# Nanobody design against a site-specific DNA-methyltransferase

The target is an adenine-specific DNA-methyltransferase from Enterobacterales.

Target sequence: MRYPGGKGKCYQRLINLMPKHDTYIETHLGGGAVMRNKLPADRNIGIDLDQQVIDLWHGIDDVSCELVRGDAIAYLSTYSYQGNELVYADPP

Starting nanobody (both chains are numbered sequentially): EVQLVESGGGLVQPGGSLRLSCAASGRTDSINFMGWYRQAPGKGRELVAGIFASSGSTGYADSVKGRFTISRDNAKNTLYLQMNSLRPEDTAVYYCAFGEGLLISLGPGGFGYWGQGTLVTVSS

Predicted starting complex, target first:
């Protein structure tokens, strides 16, 4: 039996192992297999350096996340840590 | 488990340079993110520079870009931060932290492994 999402089917095991969190940050959003398939946190932030990725995500109405175009480390350096964040990074 | 030990901090004049080292021991084969953080007196801990093991890509806080360089020696299992053109506002305790798997830690009490810190003081 095949799961939806093509090559990203191993993301389901990753999602199942995630600790509890209120904020989810994905630093290399891309196609966002994890962001699209995980149960949304209270706050969800997708970061990508590529404007084309950000533009594609603006066209997706059924997944609500804050979109940030920019460098992941630069963004995280100014992020105000609350202690309930899960930051997932899958750089290319 | 991974243990991290920072070294190389000290007192330096403005415009000077320091090289911080973070020696890692233990099982590091699952570490994907390695970062340098700093905490100035009375302030929160902030991410300064990071490197991803899988791609070798690096990133920096805007406040240090062009002055600081993060690097890693895989053979010695050591993370470095070369800090040039130091300014009084760079004064802080510097910490290294390693994130396990695909997760990045944003502060103490989160995921990953942290060192004890090394003090950098930039003053004339």
């Amino acid at each position: 039996m095949r799961y939806p999402g093509g090559k990203g089917k191993c993301y389901q095991r990753l999602i199942n192992l995630m600790p509890k969190h209120d904020t989810y940050i994905e630093t290399h959003l891309g196609g966002g297999a994890v962001m699209r398939n995980k149960l949304p946190a209270d706050r969800n932030i997708g970061i990508d350096l590529d404007q084309q990725v950000i533009d594609l995500w603006h066209g997706i109405d059924d997944v609500s996340c804050e979109l940030v175009r920019g460098d992941a480390i630069a963004y995280l350096s100014t992020y105000s840590y609350q202690g309930n964040e899960l930051v997932y990074a899958d750089p290319p | 488990e991974v243990q991290l030990v920072e070294s190389g901090g000290g007192l330096v004049q403005p415009g000077g340079s320091l090289r911080l080292s973070c020696a890692a021991s233990g099982r590091t084969d699952s570490i994907n993110f390695m970062g340098w953080y700093r905490q100035a007196p009375g302030k929160g801990r902030e991410l300064v520079a990071g490197i991803f093991a899988s791609s070798g890509s690096t990133g920096y806080a805007d406040s240090v870009k062009g002055r600081f360089t993060i690097s890693r020696d895989n053979a010695k299992n050591t993370l470095y931060l070369q800090m040039n053109s130091l300014r009084p506002e760079d004064t802080a305790v510097y910490y290294c932290a390693f994130g396990e798997g695909l997760l990045i830690s944003l502060g103490p009490g989160g995921f990953g492994y942290w060192g004890q810190g090394t003090l950098v003081t930039v003053s004339s």

All structures and outcomes here are computed predictions, not laboratory measurements.

## Trial 1: L102G + P108E + G110S

This variant scores level with the baseline, the starting nanobody, which stays in place. In the binder's CDR3, Gly102 gives up leucine's contact with target Tyr88 but keeps the backbone hydrogen bond to target Ala89, which needs no side chain. Positions 108 and 110 only graze target Tyr81, before and after. The leucine side chain appears dispensable.

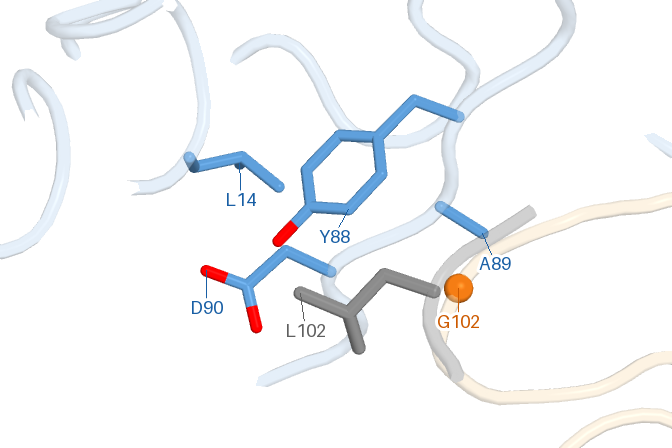
L102G near target Tyr88, Ala89 and Asp90, with the old side chain gray, the new one orange and target residues blue. The close-ups each come from a single predicted structure, whose polar contacts are dashed; the text follows the consensus of the predictions, so the two can differ.

## Trial 2: G59Y + L102V + L106A

The result falls far below the baseline, and no reliable complex is predicted. Binder Leu106 normally nestles among target Leu76, Tyr79, Tyr81, Glu85 and Val87, a space alanine would largely leave empty. Tyrosine at CDR2 position 59 may also crowd target Asp71 and Ile73, and valine changes the shape next to Tyr88. Any of these could contribute.

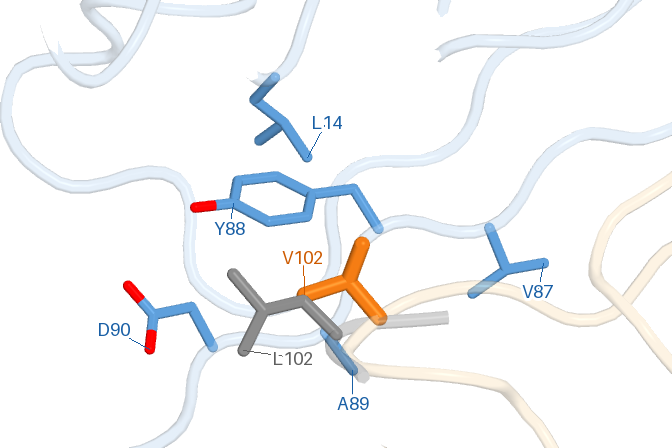
L102V with target Val87, Tyr88, Ala89 and Asp90.

## Trial 3: F52L + L102V + P108L

These substitutions score far below the baseline, leaving the binding mode uncertain. Phe52 in CDR2 lies against target His28, Ile73, Ala89 and Pro91, a patch that leucine may cover less well than a flat ring. Binder Pro108 has little contact to lose, but L102V recurs here, so its branching near the backbone is another suspect.

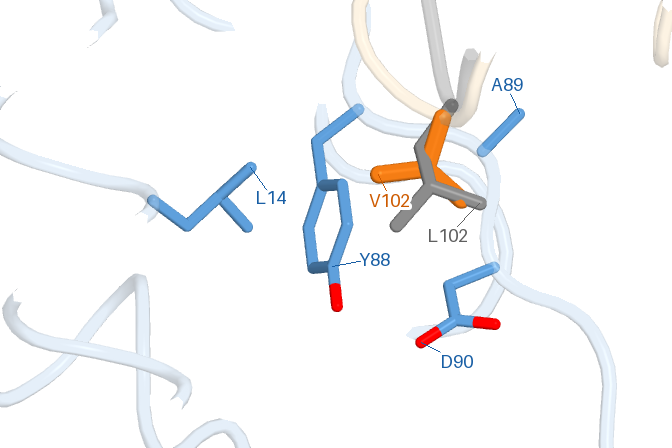
L102V beside target Leu14, Tyr88, Ala89 and Asp90.

## Trial 4: E100P + L102K

The pair scores below the baseline. Binder Lys102 retains the contacts with target Tyr88 and Ala89 and adds a salt bridge to Asp90, while binder Leu103 reaches Met18. However, binder Ile104 loses target Ala89 and Phe111 loses Pro19. Position 100 has no lasting contact as either residue, so proline may act by reshaping CDR3.

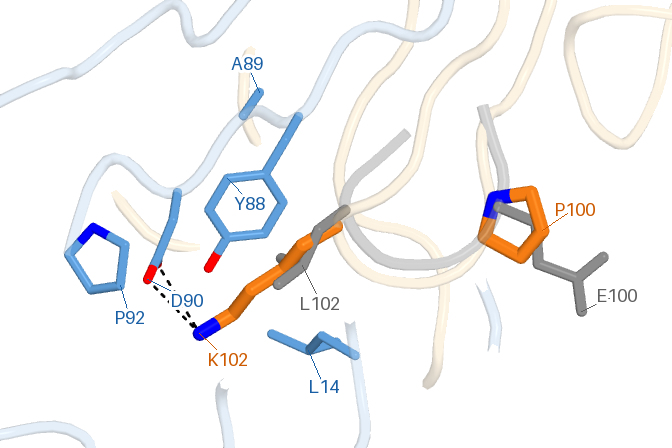
L102K and E100P with target Tyr88, Ala89, Asp90 and Pro92.

## Trial 5: F52L + G110E + F111Y

This combination lands far below the baseline, without a trustworthy pose. The binder again loses the ring facing target His28 and Pro91. In CDR3, it also gains a charge near target Tyr81 and a hydroxyl on the ring that meets Pro19. Two poor results with F52L suggest that Phe52 matters, though neither isolates it.

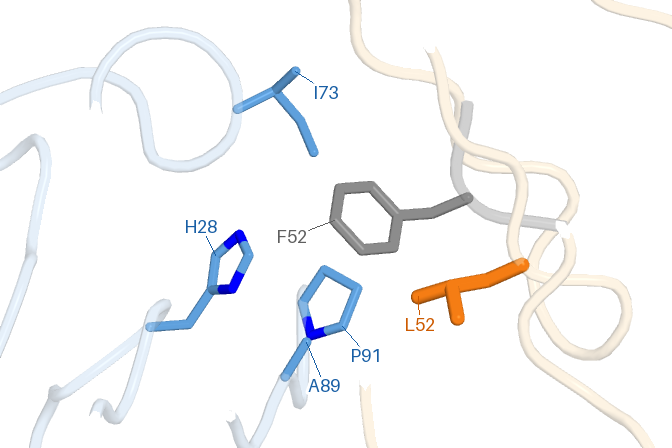
F52L among target His28, Ile73, Ala89 and Pro91.

## Trial 6: D29S + L102K + G110S

The variant scores above the baseline and replaces it, carrying all three substitutions forward. Binder Lys102 suits its surroundings: its hydrocarbon stem rests on target Tyr88, its amine pairs with Asp90, and its backbone still bonds to Ala89. Neither Ser29 in CDR1 nor Ser110 makes a persistent contact. The salt bridge is the likeliest benefit, although trial 4 shows that it does not guarantee a gain.

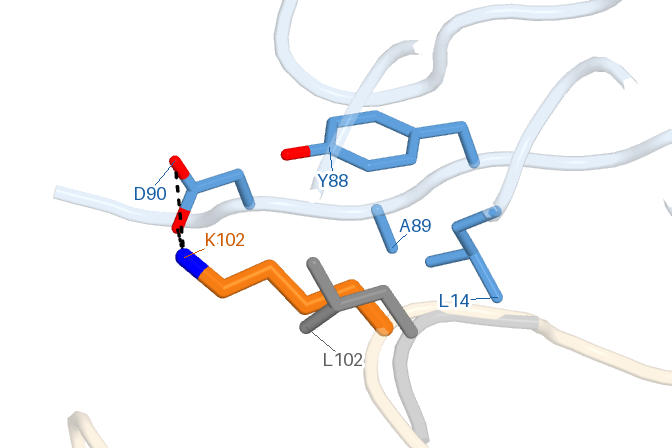
L102K next to target Tyr88, Ala89 and Asp90.

## Trial 7: I104V + G107S

Here the score drops below the baseline, and the nanobody docks differently. Binder Val104 keeps the backbone hydrogen bond to target Val87 but lacks isoleucine's packing against Leu76, Val87 and Ala89. Binder position 107 moves from the edge of target Tyr81 toward Gly83 and Glu85. A shorter hydrophobic side chain, a less flexible loop, or both may be responsible.

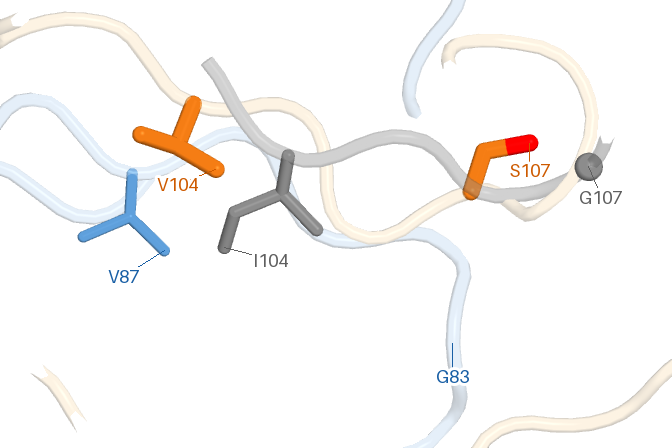
I104V and G107S with target Gly83 and Val87, the old binder overlaid on the new pose.

## Trial 8: F52W + G59A

Enlarging these CDR2 residues gives a score below the baseline and a different pose. Binder Trp52 leaves target His28, Ala89 and Pro91 for Leu76 and Val87. Binder position 59, formerly close to target Asp71 and Ile73, now meets Tyr81. The original arrangement seems to have little room for at least one of the larger side chains.

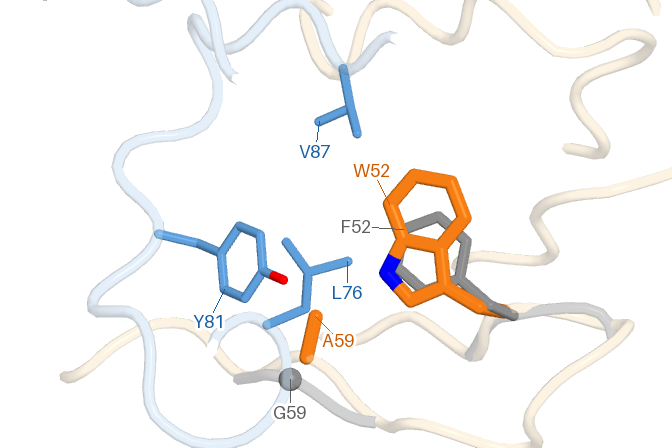
F52W and G59A with target Leu76, Tyr81 and Val87, the old binder overlaid on the new pose.

## Trial 9: G59Y + I104A + G107I

Far below the baseline, this variant yields no dependable complex. Alanine removes most of the binder side chain that reaches target Leu76, Val87 and Ala89. Meanwhile, bulky residues replace binder glycines near target Ile73 and Tyr81. Lost packing and crowding are both plausible causes.

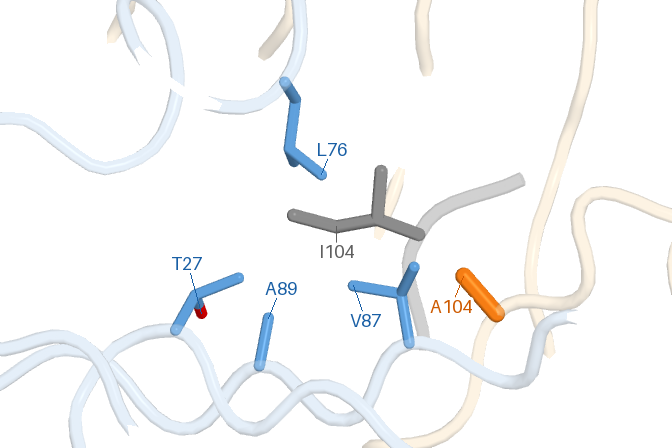
I104A with target Thr27, Leu76, Val87 and Ala89.

## Trial 10: N32E + G99F

This pair scores above the baseline and becomes the new one. Neither new residue holds a contact, and CDR1 position 32 even loses its light touch on target Ala89 and Pro91.

Elsewhere, binder framework Arg45 gains a backbone hydrogen bond to target Tyr81, binder Pro108 settles against that tyrosine, and Leu103 reaches target Leu14. Binder Ile104 gives up target Leu76 and Ala89. The benefit is probably indirect, perhaps through the way CDR3 is positioned.

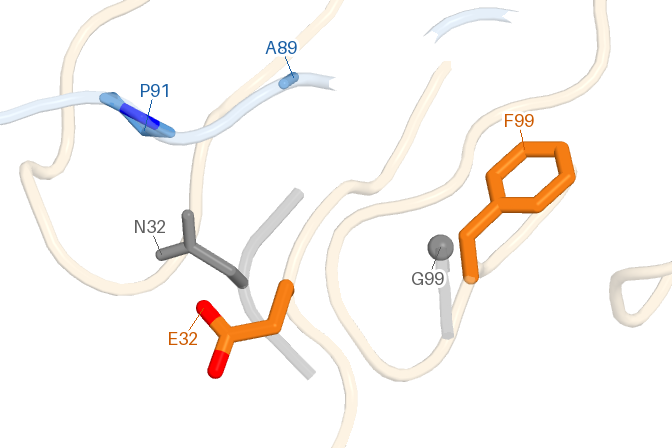
N32E and G99F with target Ala89 and Pro91.

## Trial 11: F33L + S105N + P108F

The score sinks far below the baseline. In CDR1, Leu33 only brushes target Ile73, where phenylalanine sat snugly. Binder Phe108 fails to keep proline's contact with target Tyr81, and position 105 drifts from Tyr81 toward Glu85.

The binder also loses the Arg45 hydrogen bond, Ile104's packing with target Val87 and Leu106's with Tyr79. New contacts with target Ser77 and Leu17 apparently cannot compensate.

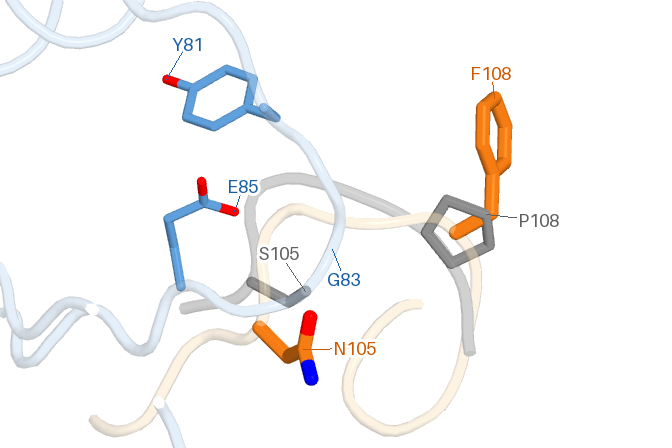
S105N and P108F near target Tyr81, Gly83 and Glu85.

## Trial 12: F33W + G107N + F111L

This design scores far below the baseline, and its placement is unresolved. In the baseline, binder Phe33 meets target Ile73, Gly107 skirts Tyr81, and Phe111 covers Pro19 and Leu86. Tryptophan may be too large, or the loop may need glycine at 107, but the effects cannot be separated.

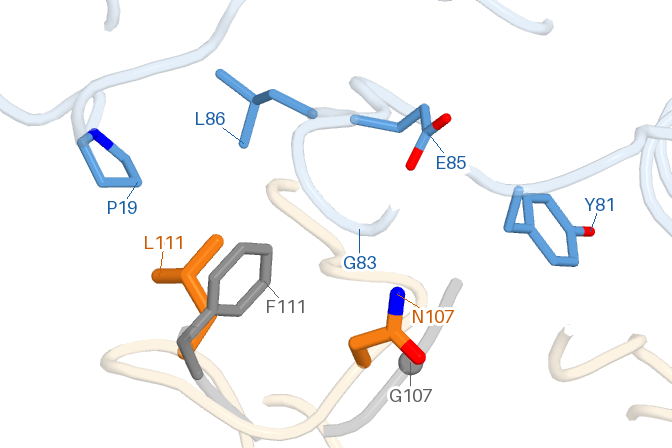
F111L and G107N with target Pro19, Tyr81, Glu85 and Leu86.

## Trial 13: G107Y + F111W

The two aromatic substitutions score far below the baseline. Locally they look acceptable: binder Tyr107 lies against target Tyr81, and Trp111 keeps Pro19 and Leu86. Yet Tyr81 loses both its hydrogen bond to binder Arg45 and its contact with Pro108. The new ring at 107 may displace more useful interactions than it supplies.

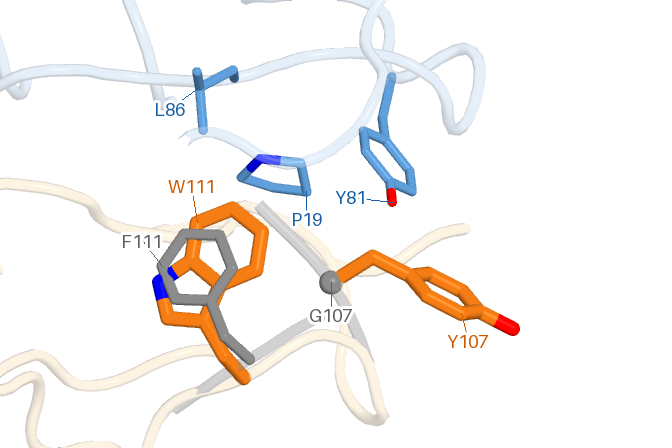
F111W and G107Y with target Pro19, Tyr81 and Leu86.

## Trial 14: K102W + G107W + F111Y

A score far below the baseline comes with no credible pose. Binder Trp102 cannot form lysine's salt bridge to target Asp90, Trp107 puts a large ring near Tyr81, and Tyr111 adds polarity by Pro19 and Leu86. Lost charge pairing and excess bulk could both play a part.

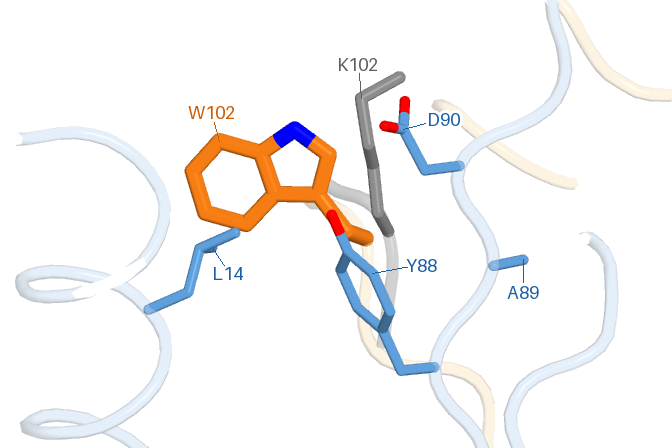
K102W beside target Tyr88, Ala89 and Asp90.

## Trial 15: E100P + S105G

These CDR3 substitutions leave the design far below the baseline. Binder position 100 remains out of contact, and position 105 loses only a glancing touch on target Tyr81. Elsewhere, binder Ile104 regains target Ala89, but the Arg45 hydrogen bond disappears and Leu103 loses Leu14 and Met18. Proline restricts a backbone and glycine loosens it, so altered loop geometry is a reasonable inference.

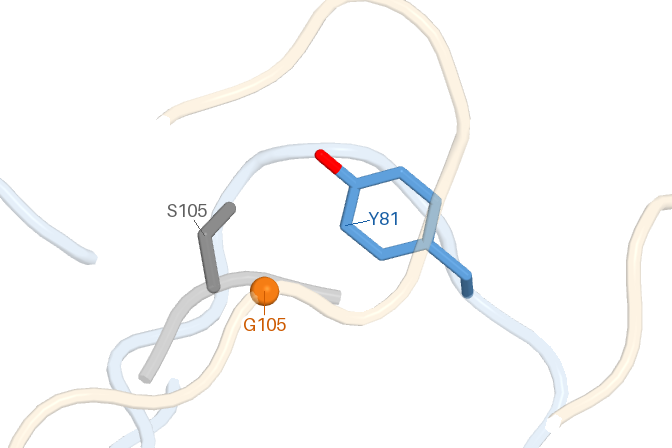
S105G near target Tyr81.

## Trial 16: S55D + E100P + F111L

This set scores above the baseline, and all three substitutions are kept. Asp55 in CDR2 comes within light reach of target Pro92. Binder Leu111 keeps target Pro19 but releases Leu86, Pro100 stays clear of the target, and Leu103 gains Leu17.

Fuller hydrophobic packing around Leu103 may help, though the contacts do not single out a substitution. E100P and F111L both appeared in lower-scoring variants, so their value may depend on the surrounding sequence.

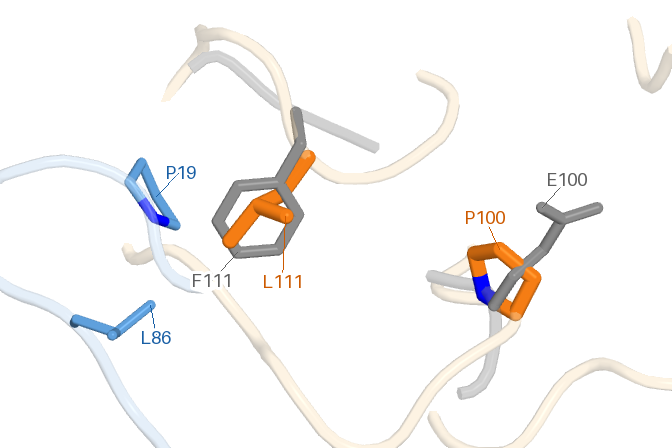
F111L and E100P with target Pro19 and Leu86.

## Trial 17: T58Y + G59V + L106A

The variant scores far below the baseline, and its pose shifts. Binder Ala106 retains only target Tyr81 from leucine's broad pocket. In CDR2, Val59 presses on target Ile73 and Leu76, while position 58 moves from Asp71 toward Ile73.

Binder Phe33 and Leu47 lose target Ile73, and Gly44 loses its hydrogen bond to Ser80. New contacts with target Thr78, Gly83 and Glu85 do not appear to offset the underfilled pocket and displaced framework.

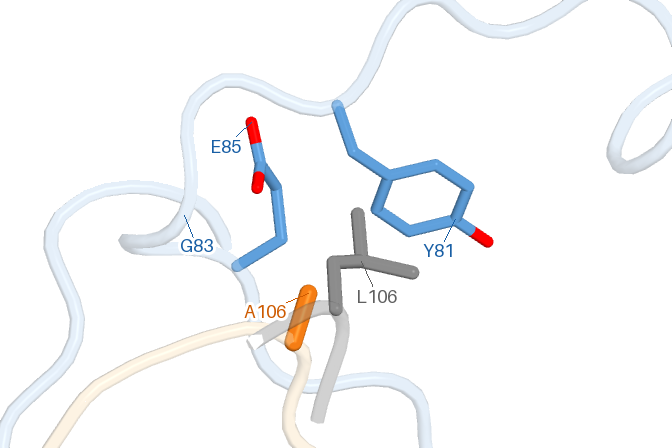
L106A with target Tyr81, Gly83 and Glu85, the old binder overlaid on the new pose.

## Trial 18: D55S + L103V

The outcome is far below the baseline. Binder Leu103 spans target Leu14, Leu17, Met18, Leu86 and Tyr88, whereas valine reaches only Leu86. The framework hydrogen bonds to target Ser80 and Tyr81 also vanish, as does binder Leu106's contact with Glu85. Binder Ser55 remains peripheral, near target Pro91 and Pro92, and was present in earlier baselines, making L103V the likelier cause.

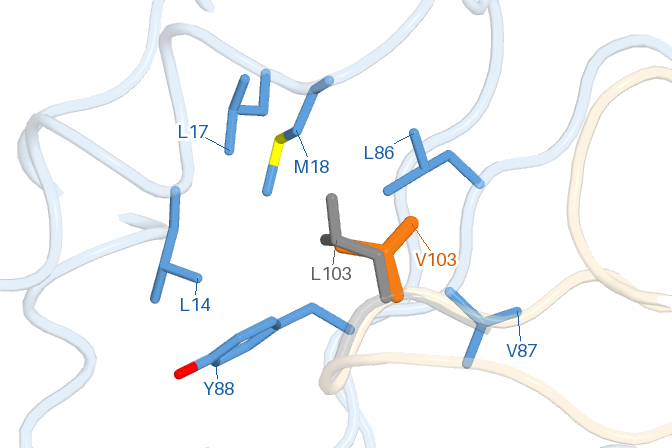
L103V among target Leu14, Leu17, Met18, Leu86 and Tyr88.

## The best design and what the target favors

The best design comes from trial 16 and carries D29S + N32E + S55D + G99F + E100P + L102K + G110S + F111L. It scores far above the start, with a confidently predicted interface.

Final sequence: EVQLVESGGGLVQPGGSLRLSCAASGRTSSIEFMGWYRQAPGKGRELVAGIFASDGSTGYADSVKGRFTISRDNAKNTLYLQMNSLRPEDTAVYYCAFFPGKLISLGPGSLGYWGQGTLVTVSS

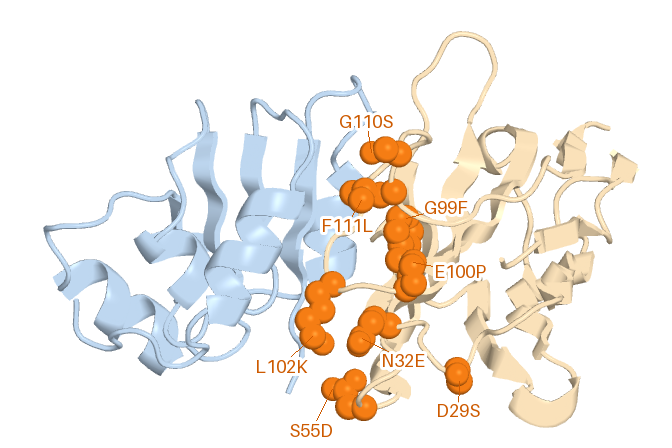
The final complex, with the target pale blue, the binder pale orange and side chains that differ from the start as orange spheres.

The predictions favor a CDR3 that pairs with the target's strand, through backbone hydrogen bonds from binder 102 to Ala89 and from 104 to Val87. Lysine at 102 adds a salt bridge to target Asp90. Full-sized aliphatic side chains suit the neighboring sites: binder Leu103 against target Leu14, Leu17, Met18, Leu86 and Tyr88, Ile104 against Val87, and Leu106 among Leu76, Tyr79, Tyr81 and Val87.

Around this core, the models favor binder Phe33 and Leu47 on target Ile73, Phe52 by His28 and Pro91, and a hydrophobic residue such as Leu111 on Pro19. Binder Gly44, Arg45 and Pro108 hold the target's Ser80–Tyr81 loop, and Ser54 bonds to the backbone of Pro92.

The predictions argue against shortening binder 103, 104 or 106, replacing Phe33 or Phe52, and adding side chains at Gly59 or Gly107. Because substitutions were always tried in groups, these preferences remain inferences. New contacts that come at the expense of the hydrophobic core or the framework's hold on target Tyr81 are generally expected to weaken binding.